# Mutating a nanobody against acyl carrier protein

The target was a bacterial acyl carrier protein: MVFEKVKAILSEQFDVEEDSITLDTSVVDDLGADSLDVVDLLMSIEDEFEIEIPDTEIDNIKTVGELVKYIEEHV

The starting nanobody, numbered sequentially along its chain, was: EVQLVESGGGLVQPGGSLTLSCAASGFSISDESSAWYRQAPGKKRELVAFITGRGVTDYMDSVKGRFTISRDNAKNSVYLQMNSLRAEDTAVYYCAARNSELRRWSWGQGTLVTVSS

Here is the predicted structure of the unmutated complex.
């Protein structure tokens, strides 16, 4: 559920196939995100799941799997 | 009532300047992140500038050195100073601010900036 929604958001923002995204996918290294892309992603996540991701967590979330885990722990 | 109202848009010549304002009501923007987005016709909305609750800023590459985001906590407002405007900056500009009480971002209705000779 969470992973599927996260894949949809990533697919739309980065114009990639959902099927190419795995829990090990790196947002920066594999999807080519710069710092502003990460902010944009996290804003979309916060709105979709109605959670707050503190600025201090940005550096701790590097992969899709880590993002999914954070979301599951805070919904 | 939660509201963000943008103002300051208009028609300006290339090389000109505009200051966009975003006044928040119904919630506080102090110590919360805020952003400016823009959307040109036929294009996806893109994040232009971001300011953290602690005041750290970042910008998209094409506007670095030309645009400055700022926040005035006393006026509960966010600003975007736009200098050296180019035709490619033409868009509707939207203000967004994190509303931690609602656990979501609040958005304004947008203000049009047109850069044309």

Nothing was measured in a laboratory; all structures and effects on binding were computed predictions.

## Step 1

With lysine in place of Glu32 and asparagine in place of Arg98, the binder was predicted to underperform the running best, initially the starting design. In CDR3, Arg98 had formed salt bridges with target Glu46 and Glu52 and a hydrogen bond to the backbone of target Ile53. In CDR1, Glu32 had sat near the like-charged target Glu52. The variant could not be placed reliably, and neither mutation could be blamed alone. Both were dropped.

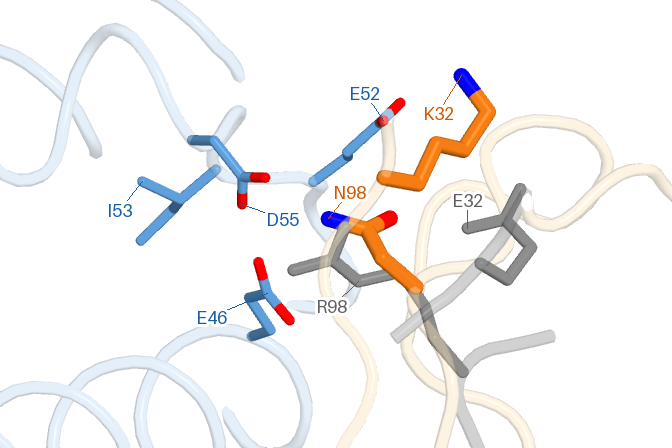
Lysine in place of Glu32 and asparagine in place of Arg98 near target Glu46, Glu52 and Ile53, with old side chains gray, new ones orange and target residues blue. Dashes in these pictures mark polar contacts in a single prediction; only those that persist from model to model count as bonds in the text.

## Step 2

Against the running best, asparagine in place of Glu32 likely lost on predicted binding. Removing a negative charge beside target Glu52 might have relieved repulsion, yet no dependable binding arrangement emerged. The contacts did not explain this, and Glu32 stayed.

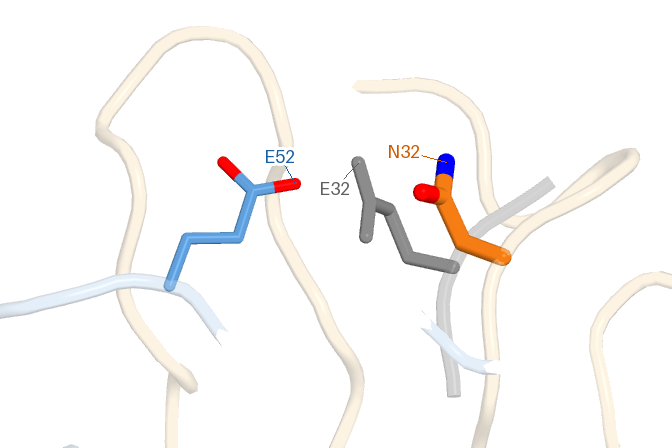
Asparagine in place of Glu32, beside target Glu52.

## Step 3

When glycine in place of Glu32 and threonine in place of Arg103 were introduced, modelled binding weakened. Arg103, in CDR3, had hydrogen-bonded to the backbone of target Glu50, which a short threonine might not reach. However, the variant's position was uncertain and the two effects were inseparable. Neither mutation was kept.

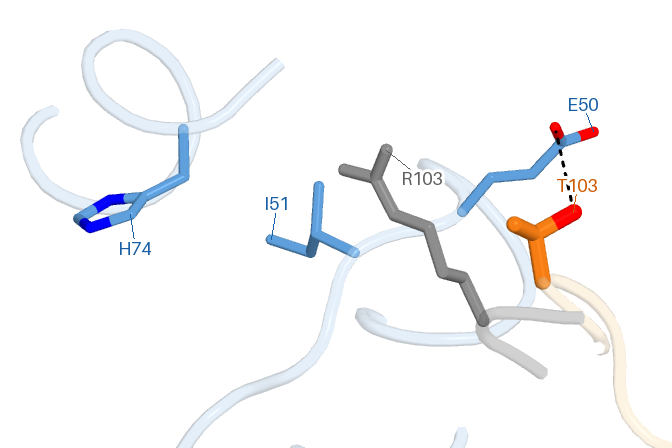
Threonine in place of Arg103, near target Glu50, Ile51 and His74.

## Step 4

Per the model, valine in place of Asp58 probably did not alter affinity. This CDR2 aspartate had hydrogen-bonded to target Ser35 and rested against target Leu36. Valine lost the bond but touched both residues, while the backbone of binder Gly53 gained a hydrogen bond to target Asp55. The trade appeared even, and Asp58 stayed.

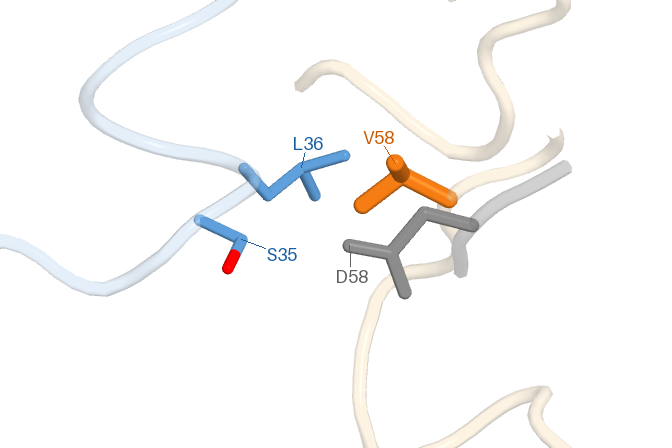
Valine in place of Asp58, beside target Ser35 and Leu36.

## Step 5

Once serine stood in place of Thr52 and tryptophan in place of Arg98, binding was expected to increase greatly. In CDR2, threonine had only leaned against target Asp55; serine hydrogen-bonded to it, and binder Arg54 gained a salt bridge to the same aspartate.

Trp98 gave up arginine's salt bridges and backbone bond, but lay across target Glu46, Ile51 and Glu52 and hydrogen-bonded to the last. Even an acidic patch offers carbon atoms for a broad ring to cover, which may have outweighed the lost charge pairing. Credit belonged to the pair, and both mutations entered the running best.

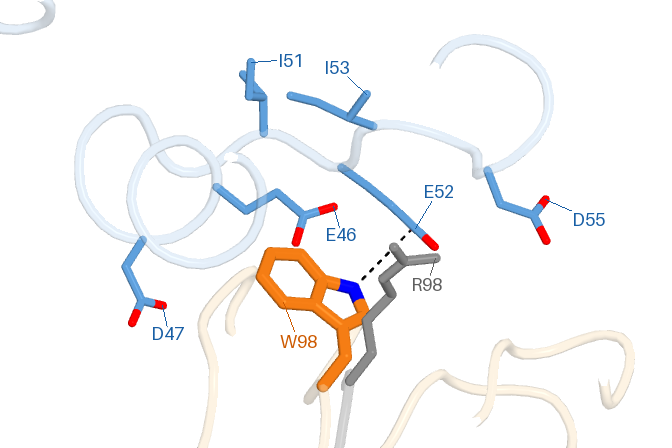
Tryptophan in place of Arg98, among target residues including Glu46, Ile51 and Glu52.

## Step 6

For lysine in place of Trp105, the computed verdict was strongly destabilizing for binding. This CDR3 tryptophan had pressed against target Met43 and Asp47, hydrogen-bonded to target Glu46 and made a backbone hydrogen bond with target Asp47. The lysine variant had no convincing fit and was discarded. Positive charge apparently could not replace a ring, even among acidic neighbors.

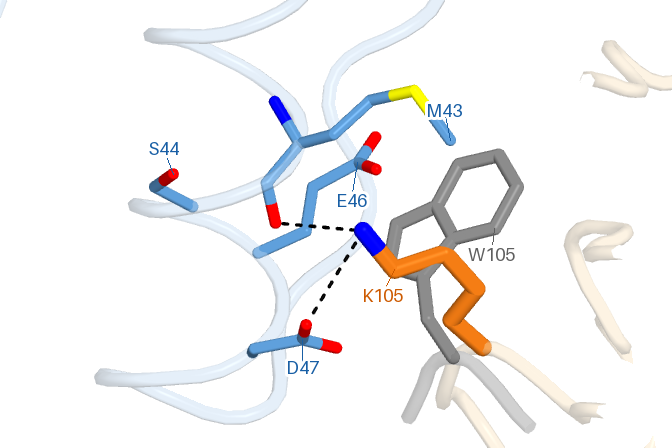
Lysine in place of Trp105, near target Met43, Glu46 and Asp47.

## Step 7

With glycine in place of Asp31, the binder was predicted to track the running best closely. Neither residue at this CDR1 position made lasting contact with the target, which probably explained the tie. Asp31 stayed.

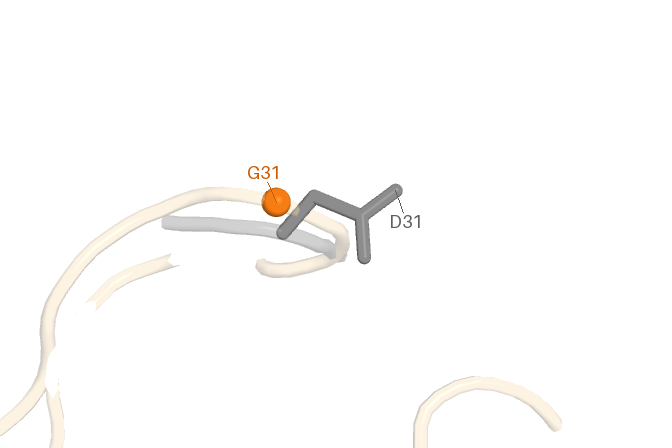
Glycine in place of Asp31, with no target residue close enough to draw.

## Step 8

Against the running best, glutamine in place of Ser52 likely lost on computed binding. Glutamine still touched target Asp55, but that residue lost both its hydrogen bond from position 52 and its salt bridge with binder Arg54. The longer side chain may have disturbed their shared geometry. Ser52 was retained.

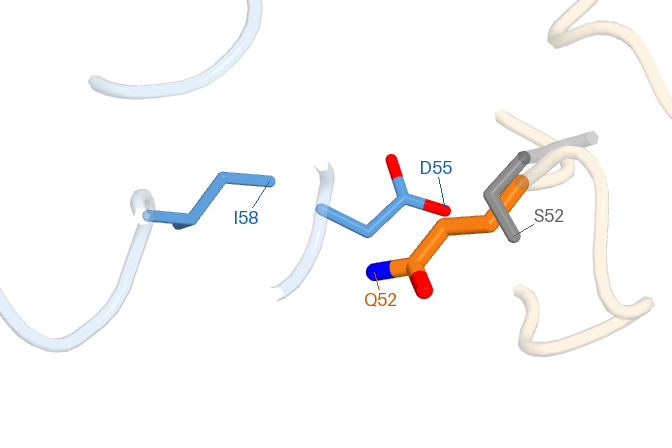
Glutamine in place of Ser52, near target Asp55 and Ile58.

## Step 9

When methionine was introduced in place of Phe50, predicted binding weakened sharply. The CDR2 phenylalanine had rested on target Val39, whereas the variant could not be positioned with confidence. Methionine is also hydrophobic, so the ring's rigid, flat shape probably mattered. Phe50 stayed.

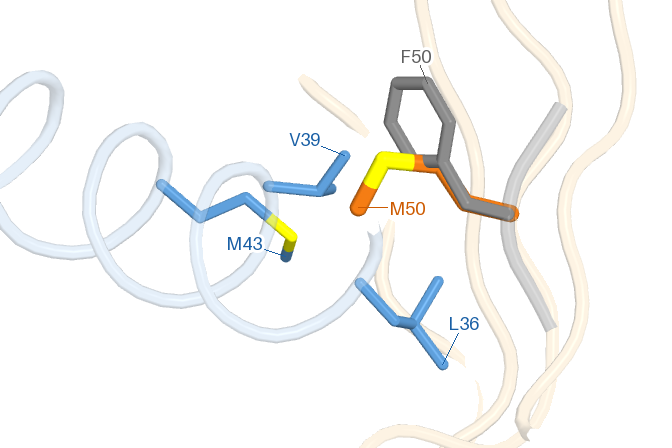
Methionine in place of Phe50, overlaid on the earlier design's pose near target Leu36, Val39 and Met43.

## Step 10

Per the model, phenylalanine in place of Trp98 probably lowered affinity. It still lay against target Glu46 and Glu52, but lost the contact with target Ile51 and the hydrogen bond to target Glu52. Its smaller ring, which lacks tryptophan's NH donor, plausibly explained both losses. Trp98 was kept.

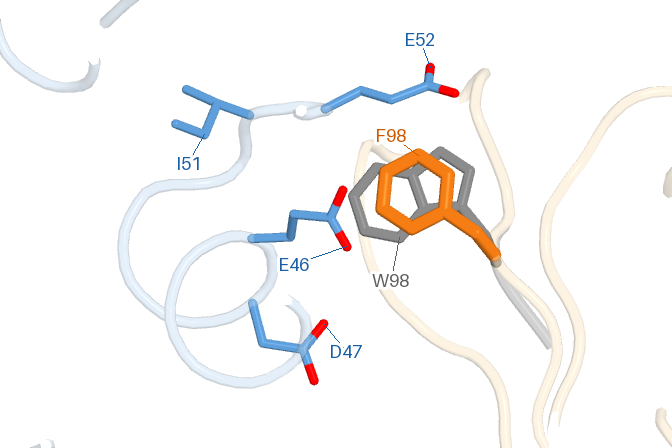
Phenylalanine in place of Trp98, near target Glu46, Ile51 and Glu52.

## Step 11

Once leucine stood in place of Val56, binding was expected to stay level with the running best. Both side chains at this CDR2 position only grazed target Asp55, so the extra carbon apparently added little. Val56 stayed.

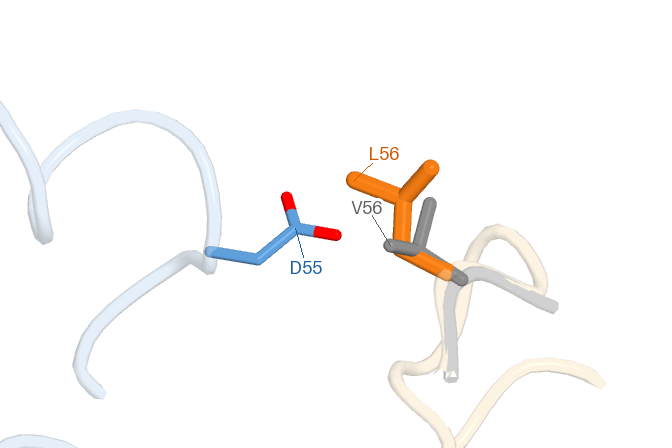
Leucine in place of Val56, near target Asp55.

## Step 12

Proline in place of Trp105 was computed to be severely destabilizing for binding, and no reliable complex emerged. Proline has neither an aromatic ring to cover target Met43 nor a donor for target Glu46. It also constrains the main chain and lacks a backbone NH, possibly disrupting the bond with target Asp47. It was dropped.

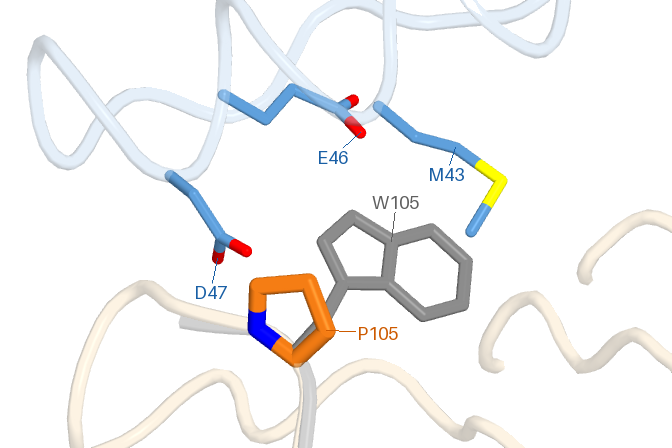
Proline in place of Trp105, overlaid on the earlier design's pose near target Met43, Glu46 and Asp47.

## Step 13

With tyrosine in place of Trp105, the binder was predicted to outbind the running best. Tyrosine preserved the contacts with target Met43 and Asp47 and both hydrogen bonds, and additionally nestled against target Glu46. Binder Phe50 also reached target Met43. A slimmer ring that still carried a donor may have let the surfaces fit more closely. Tyr105 joined Ser52 and Trp98 in the running best.

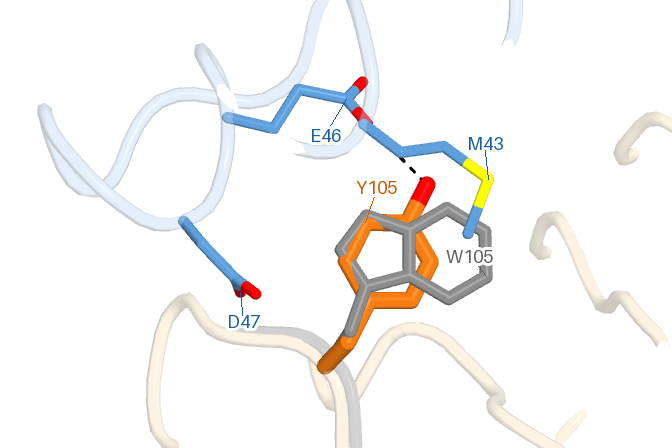
Tyrosine in place of Trp105, beside target Met43, Glu46 and Asp47.

## Step 14

Against the running best, aspartate in place of Glu32 with isoleucine in place of Phe50 likely lost heavily on predicted binding. Aspartate retained the charge that had sat near target Glu52, while isoleucine removed the ring that had covered target Val39 and Met43. The variant found no trustworthy placement and was discarded. Step 9 made the missing ring a suspect, although this pair could not isolate it.

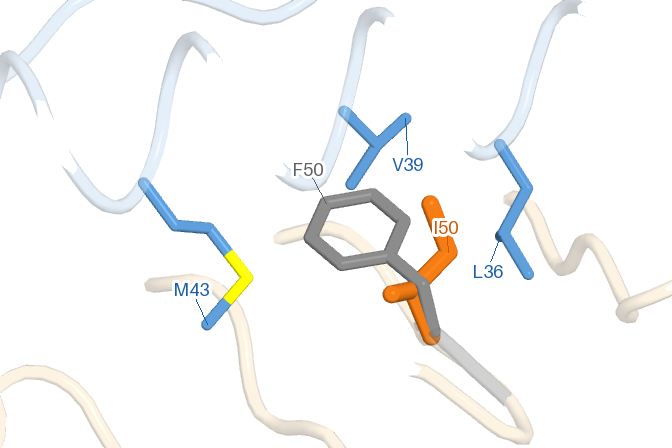
Isoleucine in place of Phe50, overlaid on the earlier design's pose near target Leu36, Val39 and Met43.

## Step 15

When valine in place of Asp58 was introduced into the updated running best, modelled binding was left essentially unchanged. Valine again gave up the hydrogen bond to target Ser35, this time touching target Ser35, Leu36 and Val39. Nonpolar contact seemed to offset the lost bond, and Asp58 stayed.

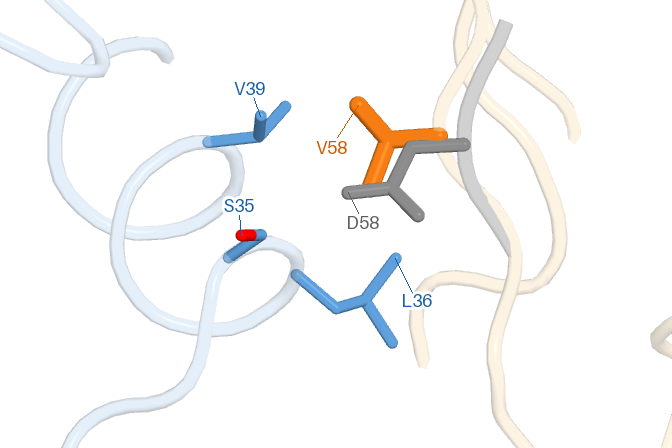
Valine in place of Asp58, near target Ser35, Leu36 and Val39.

## Step 16

Per the model, valine in place of Trp98 probably lowered affinity greatly. The variant's position on the target was unresolved, and valine was presumably too small to span target Glu46, Ile51 and Glu52 as tryptophan had. Its side chain also offered no hydrogen bond. Trp98 remained.

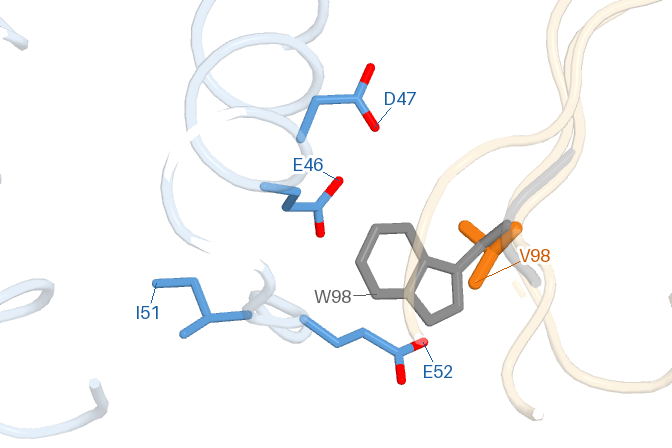
Valine in place of Trp98, overlaid on the earlier design's pose near target Glu46, Ile51 and Glu52.

## Step 17

Once glutamine stood in place of Glu32 and glycine in place of Val56, binding was expected to decrease. Gln32 removed the like-charge pairing but only brushed target Glu52, and Gly56 lost valine's faint contact with target Asp55. That aspartate also lost its packing with binder Ser52 and its salt bridge with binder Arg54. These indirect losses may have caused the decline, but could not be assigned to either mutation. Both were dropped.

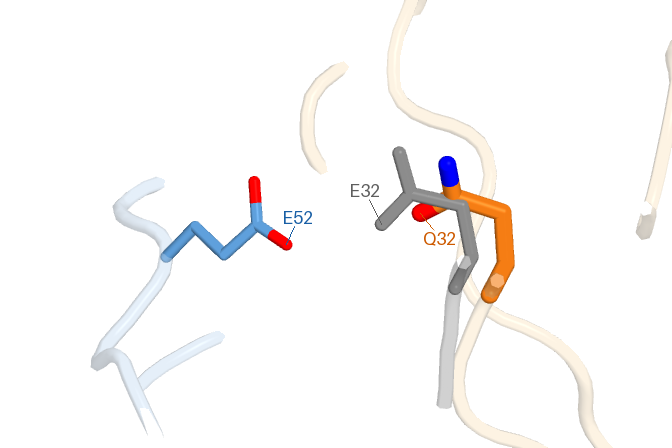
Glutamine in place of Glu32, near target Glu52.

## The resulting design

The best design overall carried serine in place of Thr52, tryptophan in place of Arg98 and tyrosine in place of Trp105: EVQLVESGGGLVQPGGSLTLSCAASGFSISDESSAWYRQAPGKKRELVAFISGRGVTDYMDSVKGRFTISRDNAKNSVYLQMNSLRAEDTAVYYCAAWNSELRRYSWGQGTLVTVSS

It was predicted to bind far better than the starting nanobody, with moderate confidence in the modelled interface.

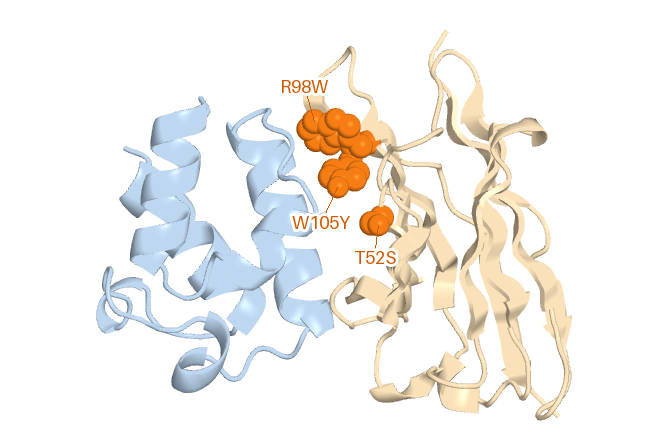
The final complex, with the target pale blue, the binder pale orange and side chains that differ from the start as orange spheres.

## What the target wanted from a binder

The predictions favored three aromatic binder residues: Phe50 against target Val39 and Met43; Trp98 across target Glu46, Ile51 and Glu52; and Tyr105 against target Met43, Glu46 and Asp47. At positions 98 and 105, rings able to donate a hydrogen bond fared best. At target Asp55, they favored a small hydroxyl side chain at binder position 52 alongside the Arg54 salt bridge.

The binder's framework also contributed contacts, though these were never varied. Tyr37 and Leu47 met the target helix around Asp40, and Lys44 paired with target Asp15. Binder positions 31, 56 and 58 tolerated the single mutations tried, without gain.

The predictions argued against removing any of the three rings, shrinking Trp98 or lengthening Ser52 to glutamine. They also favored leaving binder Glu32 alone despite its like-charged neighbor: every variant that changed it fared worse, although only asparagine was tried by itself. On this acidic target, shape and well-placed hydrogen bonds appeared to be better guides than charge alone.